A tryptophan on a helix of the target, a DUF6876 domain-containing protein from an unclassified Microcoleus, offers its broad indole ring to a 63-residue minibinder. All structures and binding outcomes described here are computed, and none has been measured by experiment.

Target sequence: MKTKEELLELLPGFGGSETLYTHRLIQTTLELTEGVMFLVREAECTWLIDAIASYQPDIKKSGNEMLKGFQIWELTRQQECEFLLICKEDSETPPAYSQEIEFSDFPLDEIKLWLCNTTLLLPSEY

Starting binder: QPRNLRLVALRLEMTRTDEETGEERTAVVTVYGWVDDDDDAARRRASDAVRLALALMRQYLAQ

A model of the two together, with the target as the first chain:
């Protein structure tokens, strides 16, 4: 697992993606960019992708047309190993979904991921 | 051969409420596992297993 400092130095270098990686959780399929795939490998955080995927059926059924096309997912450290995962329509709205993460060794204090349709990307890759 | 293994059971419960009807559906899953008391990797694997189970339960309840 890479350290916080190593990730902070390397993640900004992902400015786009030529390859998409398929990730499936039962009825949900997501496409991961190179930057997201790097994050998953180096921070050992497949669970984060699974958590995001797990909400997609409810979002699809919700009738929220904004979230169907674009979702902001933020993972933020609350205490040493406790995190909060939230889903927002944009930076100004209250969270539409949230999940408390009681324990994780995720190395960063925060990470933001965007889901554009079915493609999960780092904001820097947009 | 493993040493200091002990069997643990984690009971997971998840409720989904239909926003239109207010109807609730609940899934309850018990996860059994063997835990080695001497390593942080066991804590990581247990945490990952629980999160995966919750993600699968959420997907199932949404069907």
């Amino acid at each position: 697992m890479k350290t916080k400092e190593e990730l902070l130095e390397l993640l900004p270098g992902f400015g786009g993606s030529e390859t998409l990686y398929t990730h499936r959780l039962i009825q949900t399929t997501l496409e991961l960019t190179e930057g997201v795939m790097f994050l998953v490998r180096e921070a050992e955080c497949t669970w984060l992708i699974d958590a995001i995927a797990s909400y997609q059926p409810d979002i699809k059924k919700s009738g929220n047309e904004m979230l169907k096309g674009f979702q902001i997912w933020e993972l933020t450290r609350q205490q040493e190993c406790e995190f909060l995962l939230i889903c927002k329509e944009d930076s100004e709205t209250p969270p539409a979904y949230s999940q408390e993460i009681e324990f994780s060794d995720f190395p960063l204090d925060e990470i933001k991921l965007w889901l554009c349709n079915t493609t999960l990307l780092l904001p820097s890759e947009y | 051969q493993p040493r200091n293994l002990r069997l643990v059971a984690l009971r997971l419960e998840m409720t989904r409420t239909d926003e239109e009807t207010g109807e609730e559906r609940t899934a309850v899953v018990t996860v059994y596992g063997w835990v080695d008391d001497d390593d942080d990797a066991a804590r990581r694997r247990a945490s990952d297993a629980v999160r995966l189970a919750l993600a699968l339960m959420r997907q199932y309840l949404a069907q």

The tryptophan is Trp47, and the binder's helix lays Arg51 against it. Earlier in that helix, Arg44 forms salt bridges with target Glu44 and Asp105. Further along, Ala55 meets target Asp50, Arg58 meets target Ser54 and Tyr55, and Leu56 and Gln59 rest against target Leu25 and Ile26. From the binder's first strand, Arg16 pairs with target Asp58.

Predicted affinity for the first design, R58L, drops sharply from that of the start. Binder Arg58 lies against target Ser54 and Tyr55 and hydrogen-bonds to the serine. With leucine, the binder cannot be placed reliably, suggesting that a short hydrocarbon is no substitute for arginine's reach and polar tip.

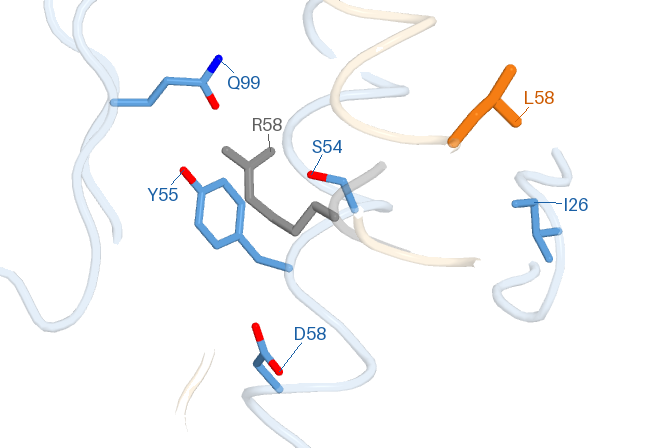
R58L overlaid on the earlier pose near Ser54 and Tyr55, with the old side chain gray, the new one orange and target residues blue. Throughout, dashed lines are the polar contacts of just the one model drawn; the discussion ignores those that don't recur across predictions.

The R44N/Q59Y design's affinity is estimated to be far lower than that of the start. Asparagine lacks the charge that pairs with target Glu44 and Asp105, while tyrosine replaces an amide bonded to target Thr28 and the Ala53 backbone. No dependable complex emerges, and either mutation could be responsible.

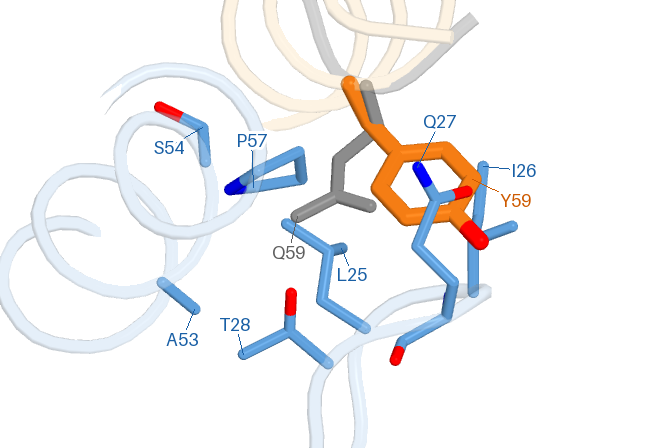
Q59Y overlaid on the earlier pose near target Thr28 and Ala53.

With R51I/A55R, modelled engagement with the target fades badly. The mutations remove the arginine that covers target Trp47 and bonds to the Phe103 backbone, and put a long side chain where alanine meets target Asp50. Crowding may outweigh the attraction to aspartate, but the bound arrangement is too uncertain to tell.

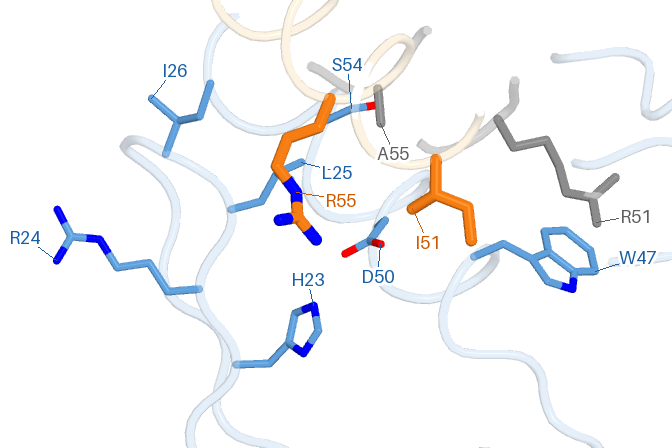
R51I/A55R overlaid on the earlier pose near target Trp47 and Asp50.

Predicted affinity for R51P/Q63M stays about the same, and the start remains the best design so far. Proline keeps contact with target Trp47 without the bond to Phe103, and methionine gives up a hydrogen bond to target Gln27. New contacts may compensate: binder Leu52 reaches target Asp50, and binder Gln59 bonds to the target's Gln27 backbone.

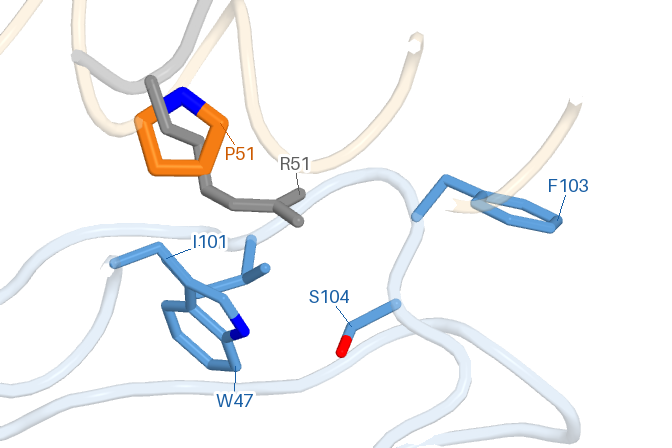
R51P beside target Trp47, Ile101 and Phe103.

The affinity of R58Y/Q63E is estimated to be far below that of the start. A rigid ring replaces the arginine at target Ser54 and Tyr55, and an acid replaces the amide bonded to target Gln27. The binder finds no clear position, as with R58L, although the glutamate may also contribute.

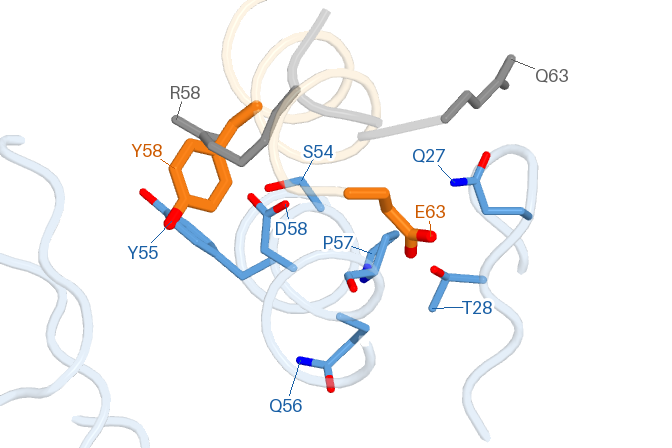
R58Y/Q63E overlaid on the earlier pose near target Gln27, Ser54 and Tyr55.

The D40I design's engagement is predicted to intensify, making it the best design so far. Neither side chain contacts the target steadily at this stage, and the distant rearrangement of binder Gln59 and Gln63 around target Gln27 does not explain the gain. Removing a negative charge may suit an acidic target surface.

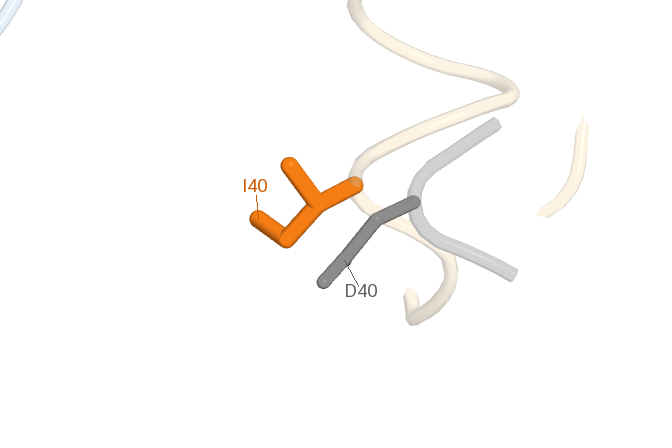
D40I, with no target residue close enough to draw.

With Ile40 carried forward, predicted affinity for L56M/Q59N falls steeply. Both original residues lean on target Leu25 and Ile26, and the variant has no trustworthy placement. Methionine is more flexible than leucine, and asparagine may be too short to reach glutamine's partners, but their effects cannot be separated.

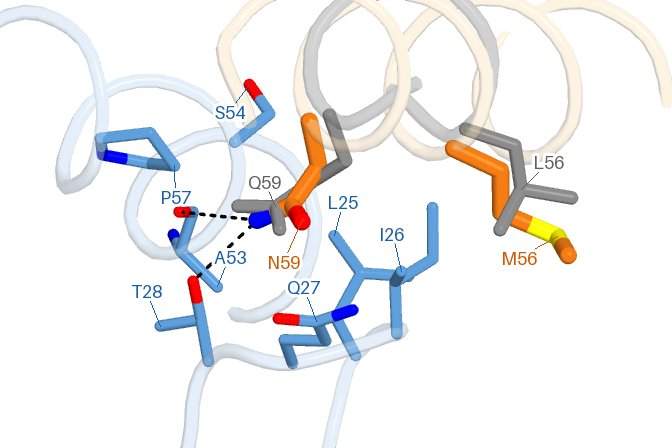
L56M/Q59N beside target Leu25, Ile26 and Gln27.

The A55L design's affinity is estimated to be much lower than that of the best design so far. The alanine methyl sits against target Asp50, and leucine leaves the complex ill defined. There is probably little room here, and a larger hydrocarbon could also shield the carboxylate from water.

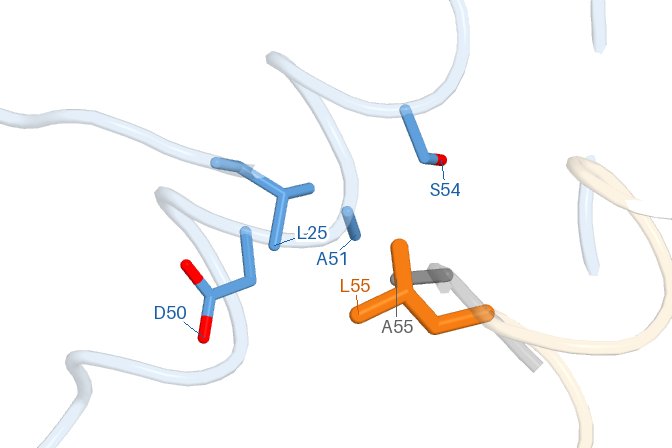
A55L beside target Leu25, Asp50 and Ser54.

Modelled engagement strengthens with Q59L, which is kept alongside D40I. Leucine forfeits glutamine's side-chain hydrogen bonds but nestles among target Leu25, Ile26, Gln27, Ser54 and Pro57, while its backbone still bonds to Gln27. This partly hydrophobic hollow appears to reward nonpolar filling more than an amide, which must shed water to enter.

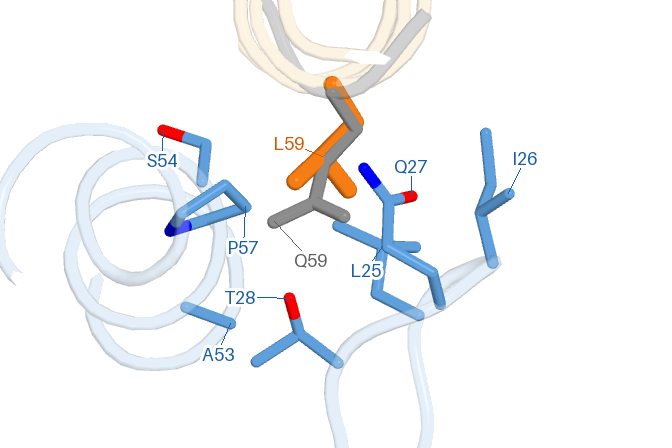
Q59L among target Leu25, Ile26, Gln27, Ser54 and Pro57.

Predicted affinity for R43S/L59G goes down sharply, and no convincing complex remains. Serine shortens a side chain that rests on target Phe103, while glycine empties the hollow beside target Leu25 and Pro57. Lost packing at either place could explain the result, as could glycine's tendency to loosen helices.

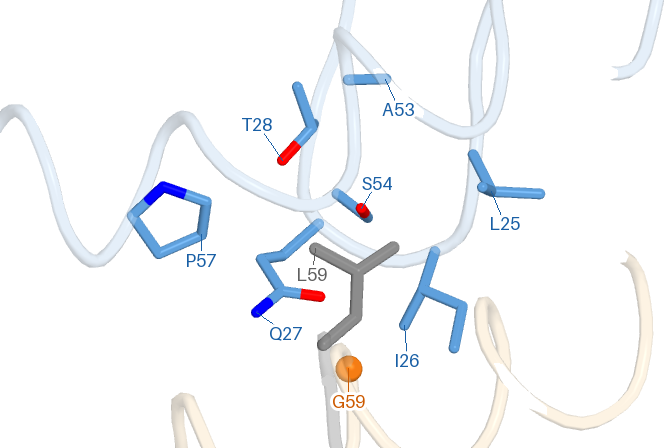
L59G overlaid on the earlier pose near target Leu25, Ile26 and Pro57.

When R58L is made in the D40I/Q59L design, affinity is again estimated to be far lower. The arginine here hydrogen-bonds to target Ser54 and Tyr55, and without it the binder's position is uncertain. Leucine at neighboring position 59 apparently cannot make up for the loss.

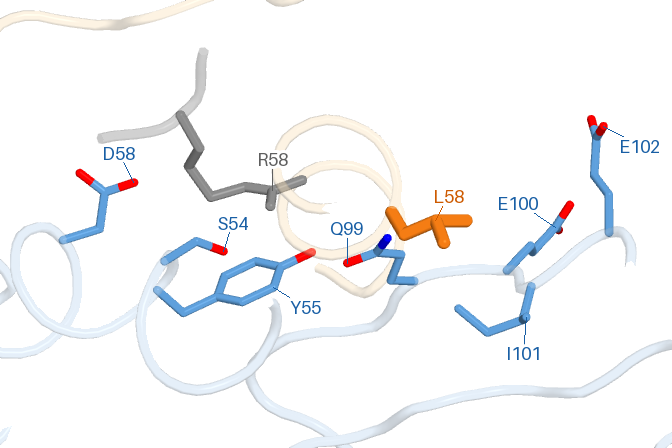
R58L overlaid on the earlier pose near target Ser54, Tyr55 and Asp58.

The S47T design's engagement is expected to fade. Binder Ser47 only grazes target Phe103, whereas threonine presses against it, so added contact does not account for the outcome. Threonine's branching next to the backbone may sit poorly in the helix.

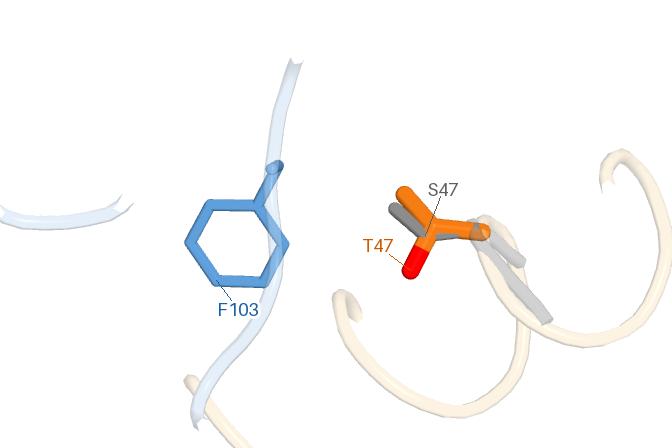
S47T beside target Phe103.

Predicted affinity for R43L/R58K plunges, leaving no reliable binding geometry. Leucine replaces the arginine on target Phe103, and lysine replaces the one at target Ser54 and Tyr55. Lysine keeps the charge but lacks the flat, hydrogen-bonding guanidinium group, which may matter, though R43L could share the blame.

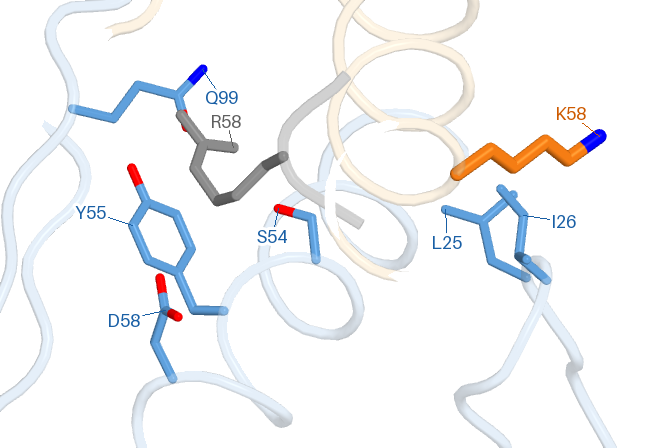
R58K overlaid on the earlier pose near target Ser54 and Tyr55.

The affinity of S47G/Q63H is estimated to be lower than that of the best design so far. Glycine, like serine, just brushes target Phe103, and histidine keeps a faint contact with target Gln27 while losing that with Ile26. These small shifts explain little, though glycine may weaken the helix.

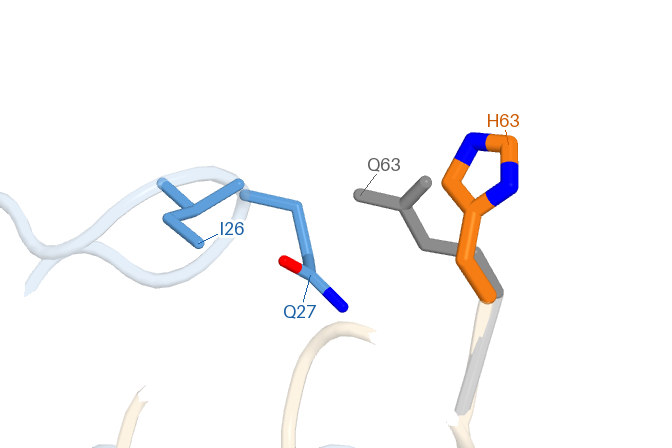
Q63H beside target Ile26 and Gln27.

With L10K/R51Q, engagement is predicted to intensify, and both mutations are carried forward. On the binder's strand, Lys10 forms a salt bridge with target Glu102, where leucine had no steady partner. Binder Gln51 stays against target Trp47 and Ile101 and trades arginine's bond to the Phe103 backbone for one to Gln99. Binder Ser47 takes over that backbone bond, and binder Arg44 reaches target Met1. Neither mutation can be credited alone.

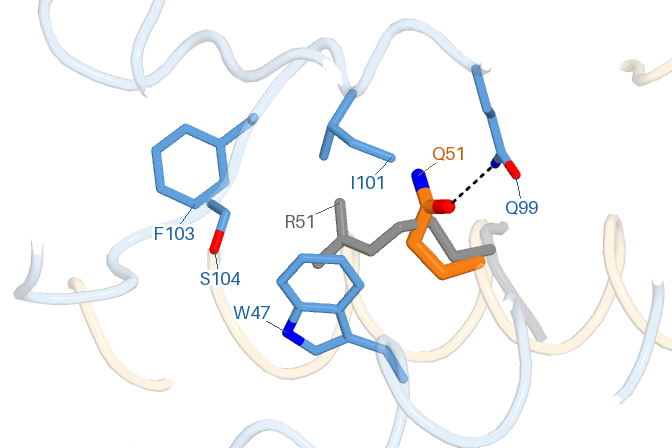
R51Q among target Trp47, Gln99, Ile101 and Phe103.

Predicted affinity for Q51N is essentially unchanged, so glutamine stays. The shorter amide loses the hydrogen bond to target Gln99 and only skims Trp47, Ile101 and Phe103. This tolerance suggests that glutamine's closer contacts add little.

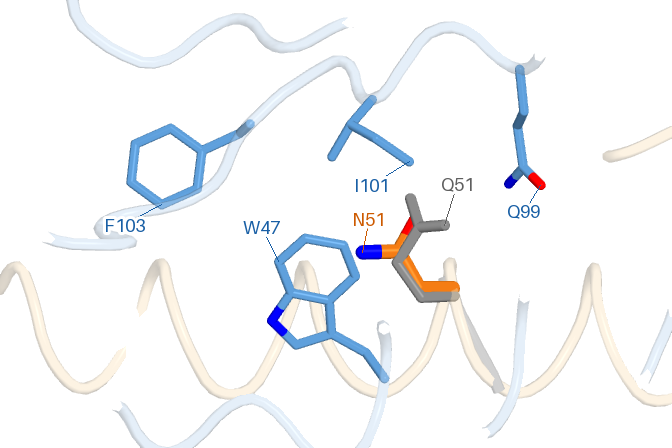
Q51N among target Trp47, Gln99 and Ile101.

The E19P/A46F design's affinity is estimated to be higher than that of the best design so far, which it replaces. Neither position contacts the target steadily before or after, so the interface offers no explanation. Proline might stiffen its loop, or phenylalanine might improve packing within the binder.

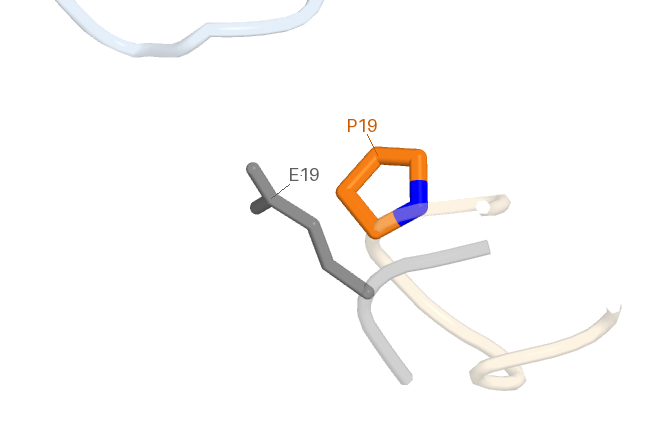
E19P, with no target residue close enough to draw.

Modelled engagement grows with A42T/Q63M, and the pair is retained. Binder Met63 settles against target Ile26 and Gln27, which glutamine scarcely reached, while position 42 still has no steady target contact. Nonpolar cover for Ile26 is a plausible benefit, but Q63M is never tested alone and brought no net gain alongside R51P.

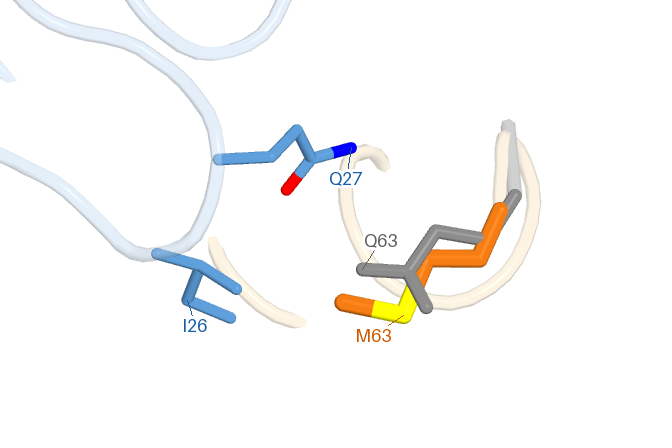
Q63M beside target Ile26 and Gln27.

This last design, L10K/E19P/D40I/A42T/A46F/R51Q/Q59L/Q63M, is the best overall and is predicted to bind far better than the start. Its interface is modelled with confidence, and binder Ile40 now lies against target Phe103 and Asp105.

Final binder: QPRNLRLVAKRLEMTRTDPETGEERTAVVTVYGWVDDDDIATRRRFSDAVQLALALMRLYLAM

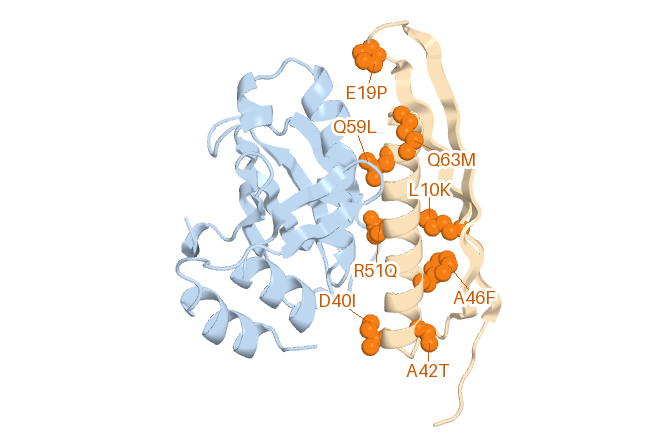
The final complex, with the target pale blue, the binder pale orange and side chains that differ from the start as orange spheres.

The predictions favor a helix carrying a small residue at 55 against target Asp50, arginine at 58 for target Ser54 and Tyr55, and leucine at 59 in the hollow lined by target Leu25, Ile26 and Pro57. Single mutations support these choices, as they do isoleucine over aspartate at 40 and serine over threonine at 47. With less direct support, the favored design has nonpolar side chains at 56 and 63 near target Ile26, arginine at 43 on target Phe103, and positive charges at 10, 16 and 44 facing the target's acids. Position 51, opposite target Trp47, accepts several side chains. The predictions argue against bulk at 55, any tested replacement for arginine at 58 and, from paired mutations only, glycine at 47 or glycine, asparagine or tyrosine at 59.